The starting design is a 79-residue minibinder that sits against a palmitoyl-protein hydrolase from Protostomia, using an extended loop and two helices.

Target sequence: MSLGAVHVINPQKQLCSAIVICLHGSGDTGQGFLDWMKFLVGDFSLPHIKFYFPTAPLRPYTPLGGEMSNVWFDRHSITPDVPEHTETLDSIGKVMKEFINKISKNNNVSPNRIIIGGFSMGGALALHTAYRFNPGLAGAFTMSSFLNNGSVTLKEPKSTTTPLYMFHGDKDTMVPISWGEKTFQDLQKIGIKAEFMPIKNAMHELKKNEILHLLEWIQKILPEEHI

Starting binder: EFIETESKSGKSVKLMRELIKELADLLIKNEGKKSEKEIAEEFIKKQKGKNKDLTPQQLIGIAFQAIEEAEERLLEKKK

Predicted starting complex, target first:
């Protein structure tokens, strides 16, 4: 199983010294997520950072009655109260490891200069990647995301060193903020240095102020420095 | 190996902004006459047939953003 189209925003300068991977929500694409961010804040390119917006493979999605959708992994249902879909999660984990290794080599950027994050299930994959599949990343971020109760990532993390920033709309009716808050607390309990920012009056959506804050945090974690 | 596609044109961004503005205008014109949900659903259904390049997630996002924009504009008019 392989990724769909991979969209990028190249650094403003020729030399790339950092990477940000942005994982879209269920049923979206890398282009869709990129366009959404650009709509909210305009051109967000930076001098030294290459942004990657990969597209999830098409796969049957159980919450949609088995319909084909661009999703990173399957779910038994959209709630933390069911087991993770381990087979598809482990499958996409291998794909993400290969993707990160390839972009690290192609751009000559160490994994400790790579941030991974995403919206909704894309944020959940970012957590699984940063703390189980690919330790040693520079940072992780999530937007309106949750982990299933008893997640393997919570029970058996490979690393807890990557700093985390979580955003969540306080009016989100599709993924209630309490699910994000519980995930945040569970991640803190296993030693992850995390921050949590509720987004006032936001539903299951992205807000401009959220993206502006994210861009500030990214630049703090990945400053323009000579390597 | 995968192929990297550099984002150049904002055609989809321009379309999203146009649709958000159009829907917000409809919501304002119909304040108190029809529910926001009903207006947004009819609009999105029409756009789905017209703009096949828009994903379901993009359409949902357009609806949420338009509702917020309409509510802000109505609140500002009352000041």
């Amino acid at each position: 199983m392989s990724l769909g189209a991979v969209h990028v925003i190249n650094p403003q300068k020729q030399l790339c010294s950092a990477i940000v991977i942005c994982l879209h929500g269920s049923g979206d694409t890398g282009q869709g997520f990129l366009d959404w961010m650009k709509f909210l804040v305009g051109d967000f390119s930076l001098p030294h950072i290459k942004f990657y917006f990969p597209t999830a493979p098409l796969r049957p999605y159980t919450p949609l009655g088995g319909e084909m959708s661009n999703v990173w992994f399957d779910r038994h249902s959209i709630t933390p109260d069911v087991p993770e879909h381990t087979e598809t999660l482990d499958s996409i984990g291998k794909v993400m490891k290969e993707f990160i290794n390839k972009i690290s080599k192609n751009n000559n950027v160490s994994p400790n200069r790579i941030i991974i994050g995403g919206f909704s299930m894309g944020g959940a994959l970012a957590l699984h990647t940063a703390y189980r599949f690919n330790p040693g990343l520079a940072g992780a971020f999530t937007m309106s995301s949750f982990l299933n109760n008893g997640s393997v990532t919570l029970k058996e993390p490979k690393s807890t060193t990557t700093p985390l920033y979580m955003f969540h709309g306080d009016k989100d009716t599709m993924v209630p903020i309490s699910w994000g808050e519980k995930t945040f607390q569970d991640l803190q309990k296993i030693g992850i240095k995390a921050e949590f920012m509720p987004i006032k009056n936001a539903m299951h959506e992205l807000k401009k102020n959220e993206i502006l804050h994210l861009l500030e945090w990214i630049q703090k974690i990945l400053p323009e420095e000579h390597i | 190996e995968f192929i990297e596609t550099e984002s150049k044109s904002g055609k989809s961004v321009k379309l999203m902004r146009e649709l958000i503005k159009e829907l917000a205008d409809l919501l304002i014109k119909n304040e108190g006459k029809k529910s926001e949900k009903e207006i947004a659903e009819e609009f999105i259904k029409k756009q789905k047939g017209k703009n096949k390049d828009l994903t379901p997630q993009q359409l949902i996002g357009i609806a949420f953003q338009a509702i917020e924009e309409a509510e802000e504009r109505l609140l500002e008019k009352k000041k």

The binder's opening loop pairs backbones with target strand residues V6 and V8. Helix 1 rests on target D35, W36 and F39, while helix 3 stretches from target D28 to K207. All structures and binding outcomes here are predicted, not measured. Each variant builds on the current lead, initially this design.

## T5N+R17F

What do a loop asparagine and a helix 1 phenylalanine do? The variant ranks worse. Binder T5 had paired with the target strand and R17 lay against target F39, but now no reliable placement emerges. Asparagine may suit strand pairing less than threonine, though either swap could be responsible.

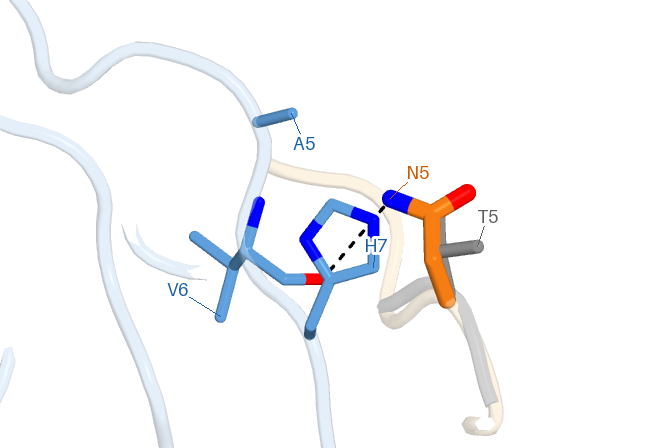
T5N near target A5, V6 and H7, with the old side chain gray, the new one orange and target residues blue. The close-ups each come from a single predicted structure, whose polar contacts are dashed; the discussion ignores those that don't recur across predictions.

## T5Y+Q65I

How about tyrosine there, with isoleucine in helix 3? This ranks lower. Binder T5 had touched target H7, and Q65 target F39. The new complex is too uncertain to show what the more hydrophobic replacements do.

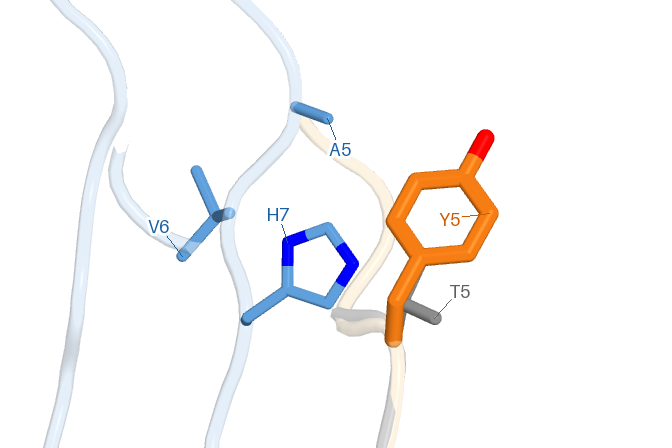
T5Y beside target A5, V6 and H7.

## E4K+E6D

Can the loop take a charge reversal and a shorter acid? The result is inferior by the score, with no dependable pose. Binder E4 had formed a salt bridge with target K50, and E6 a hydrogen bond with target N10. Lysine might repel the former, and aspartate fall short of the latter.

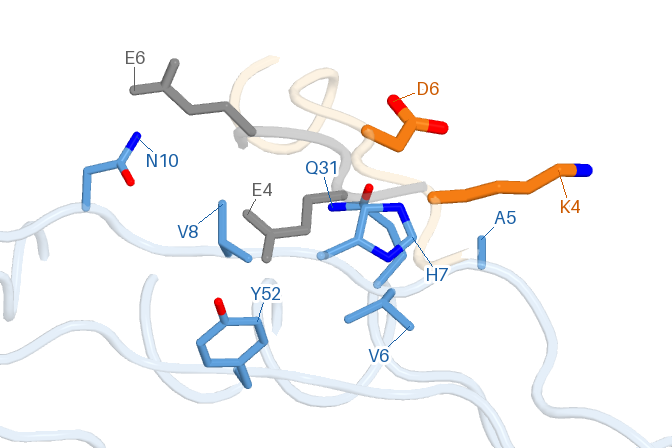
E4K+E6D near target V8, N10 and Y52.

## Q58N+I62D

What if helix 3 gets a shorter amide and an acid? The design ranks worse. Both original residues only grazed the target around its W36, and the variant cannot be placed reliably. Charge beside that aromatic ring may be costly.

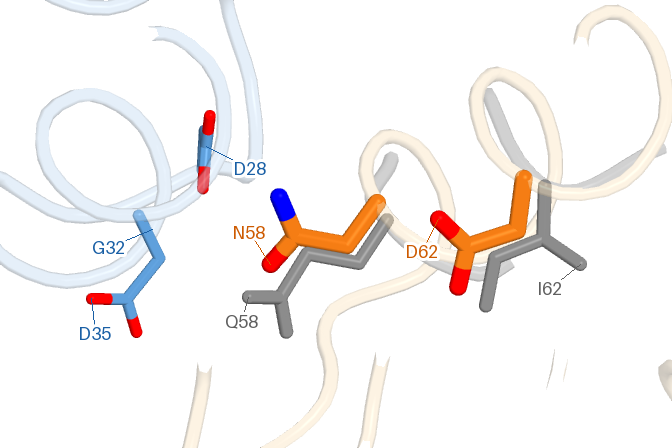
Q58N+I62D with target D28, G32 and D35.

## E4Y+T5Y

How do adjacent loop tyrosines fare? They rank about level with the lead, which stays. Binder Y4 loses the salt bridge to target K50 but lies against target V6, V8 and Y52, while Y5 preserves the backbone pairing. Added packing may offset the lost polar bonds.

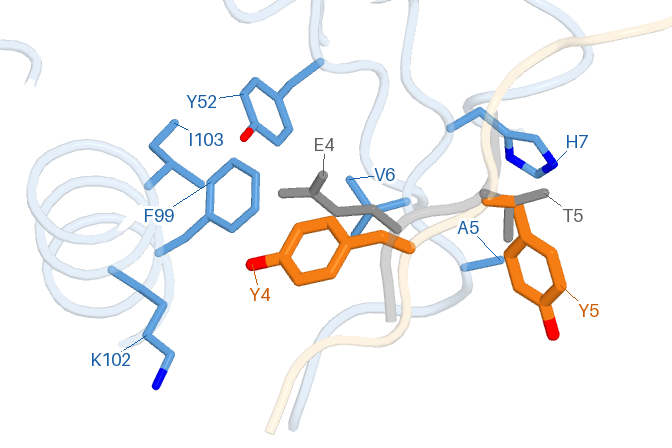
E4Y+T5Y among target V6, H7 and Y52.

## T5E+S12L

What about glutamate in the loop and leucine in helix 1? The pair ranks lower, without a trustworthy pose. Leucine cannot reproduce the side-chain hydrogen bond from binder S12 to target D35, but replacing the strand-pairing T5 could matter too.

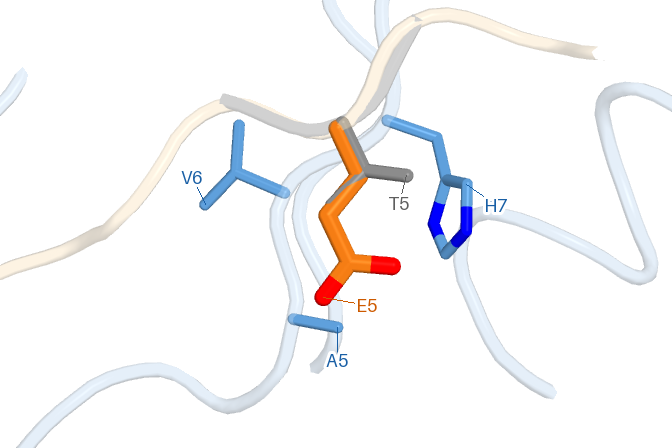
T5E next to target A5, V6 and H7.

## I3L+E4Y

How does E4Y behave beside a leucine? This variant is inferior by the score, and its placement is uncertain. Binder I3 only brushed target V6, whereas E4 bonded to target K50 and Y52. E4Y was tolerated alongside T5Y, so its neighbours probably matter.

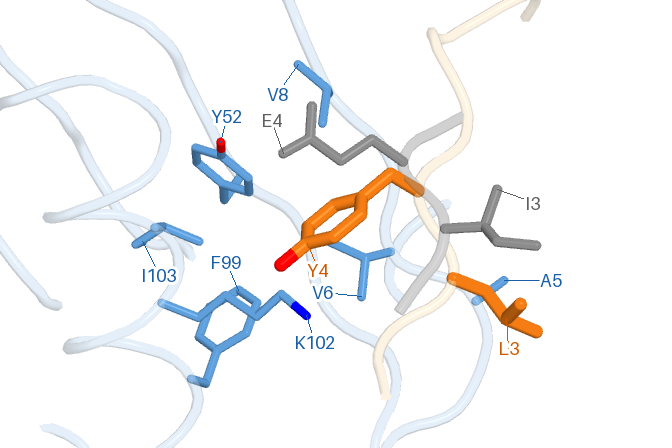
I3L+E4Y near target V6, V8 and Y52.

## Q57W+F64Y

What do tryptophan and tyrosine bring to helix 3? The modelled interface improves, making this the current lead. Binder Q57 leaned on target D28 alone. W57 also reaches target M174 and H204 and hydrogen-bonds to the backbone of target S26. Binder Y64 keeps phenylalanine's contacts with target M203 and E205. The broad tryptophan ring seems the likelier contributor, though neither swap is tested alone.

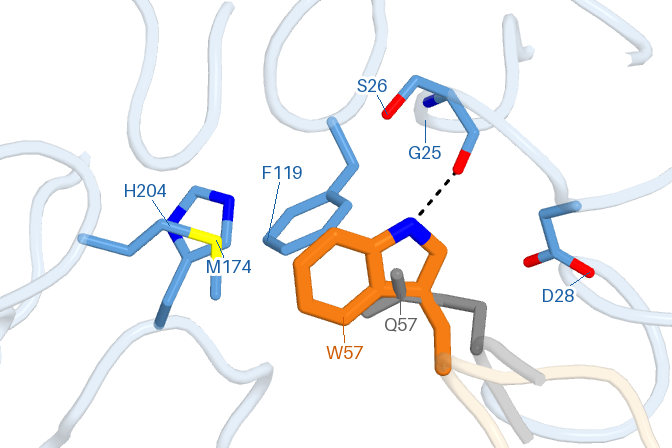
Q57W among target S26, D28, M174 and H204.

## K8R+G61Q

What follows from arginine in the loop and glutamine in helix 3? The variant ranks higher, and both swaps carry forward. Binder G61 scarcely met target W36. Q61 rests against target W36 and E205 and hydrogen-bonds to the backbone of target H204 and L206, plausibly filling a gap with polar edges. Binder K8 skimmed target K38, while R8 finds no lasting partner.

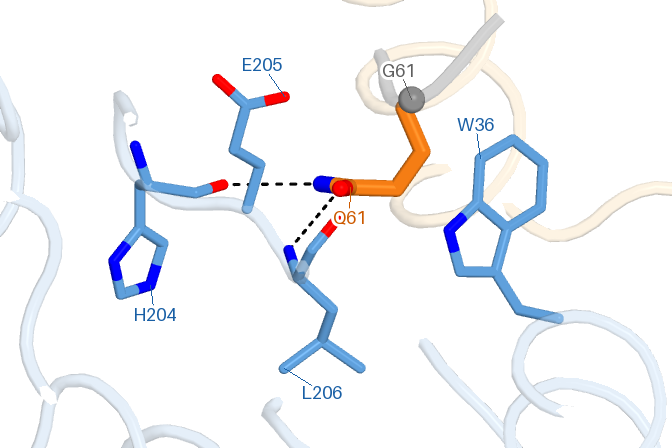
G61Q with target W36, H204, E205 and L206.

## E6K+I20M

Does a loop lysine with a helix 1 methionine change anything? The modelled interface deteriorates. Binder position 6 still only grazes the target, and position 20 still meets target F39. Elsewhere, binder R17 gains hydrogen bonds, while Q61 trades its target H204 and E205 contacts for a bond to W36, and binder I62 leaves that ring. The cost may therefore be indirect.

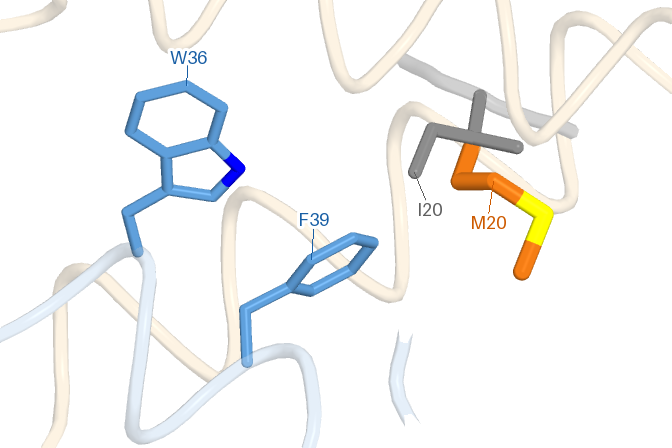
I20M beside target W36 and F39.

## M16F+P56A

What happens with phenylalanine in helix 1 and alanine early in helix 3? The design ranks far better and becomes the current lead. Binder F16 retains methionine's contacts with target D35 and W36 and adds F39, plausibly suiting this aromatic patch. Binder P56 barely reached target G27, but now A56 and W57 both form backbone hydrogen bonds with it. Removing proline frees a backbone NH, which may allow this pairing. The two swaps' contributions cannot be separated.

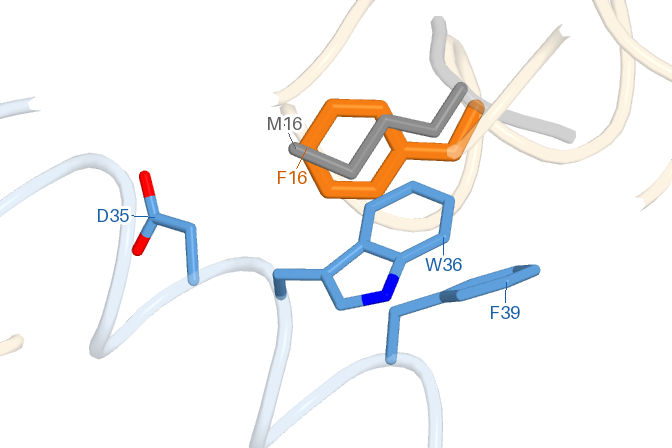
M16F with target D35, W36 and F39.

## K11R+V13H

How does helix 1 respond to arginine and histidine? The ranking hardly moves, so the lead stands. Binder V13 touched target F39, and H13 adds target K38 and a hydrogen bond to the backbone of D35. However, binder S12 loses its hold on that aspartate. Position 11 has no steady contact either way.

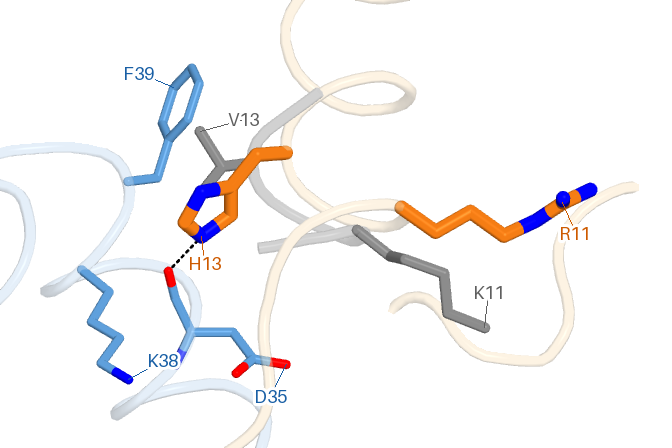
K11R+V13H near target D35, K38 and F39.

## V13H+D53Q

And the same histidine with a loop glutamine? It ranks about the same and is not kept. Neither residue at binder position 53 steadily engages the target. H13 bonds to the backbone of target D35 and F39, while binder S12 again lets go, suggesting an even trade.

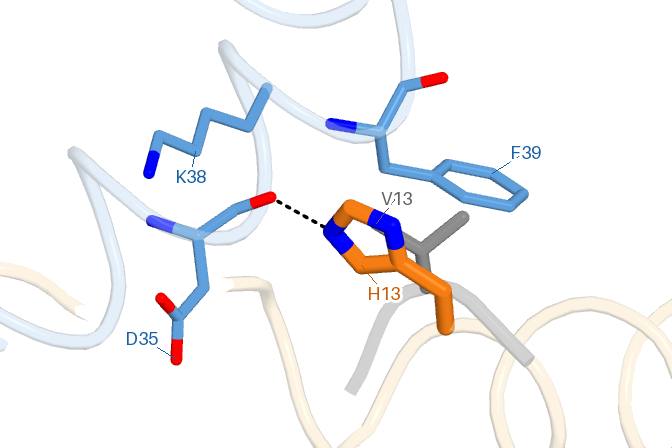
V13H beside target D35, K38 and F39.

## E6Y+T55R

What do larger side chains in two loops do? The variant ranks far worse. Binder Y6 replaces a hydrogen bond to target N10 with packing. R55 abandons threonine's partner, target D28, for target G27, T29 and N70. Backbone bonds vanish between binder S7 and target V8, and between binder A56 and W57 and target G27. Those losses may explain the drop.

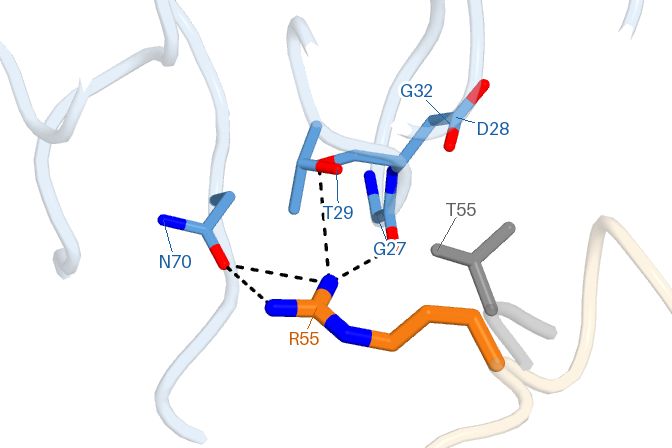
T55R among target G27, D28, T29 and N70.

## S9L+V13H

Does a loop leucine alter the histidine's effect? The score is essentially unchanged, and the lead remains. Binder L9 settles against target K38, which serine only brushed. H13 again bonds to target D35 as binder S12 loses it, so the new contacts bring no clear gain.

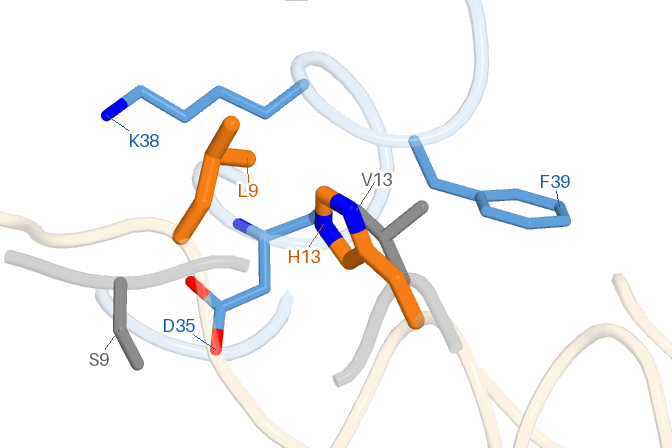
S9L+V13H near target D35, K38 and F39.

## What this target wants

The best design carries Q57W+F64Y, K8R+G61Q and M16F+P56A. It ranks far better than the start, with a confidently predicted interface.

Final binder: EFIETESRSGKSVKLFRELIKELADLLIKNEGKKSEKEIAEEFIKKQKGKNKDLTAWQLIQIAYQAIEEAEERLLEKKK

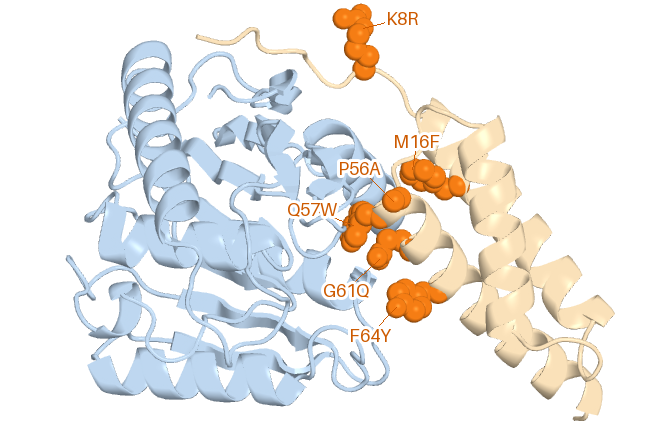
The whole final complex, with the target pale blue, the binder pale orange and side chains that differ from the start as orange spheres.

The predictions favor an opening loop whose T5 and S7 pair backbones with the target strand, alongside binder F2 in a largely hydrophobic patch. In helix 1, they favor aromatic F16 against target W36 and F39, with binder V13, R17 and I20 also covering F39 and small, polar S12 bonding to target D35.

In helix 3, the favored combination is A56 and W57 pairing with target G27, the large W57 ring reaching target F33, W36 and F119, and the Q61 amide bonding to target backbone. Binder Y64 adds aromatic packing, and acidic E68 meets target K207.

Because the swaps come in pairs, the warnings are tentative. The predictions discourage lysine at binder position 4, an acid at 62, and especially bulky replacements at 6 and 55 together. New contacts seem to offer little when they displace existing hydrogen bonds, particularly those between backbones.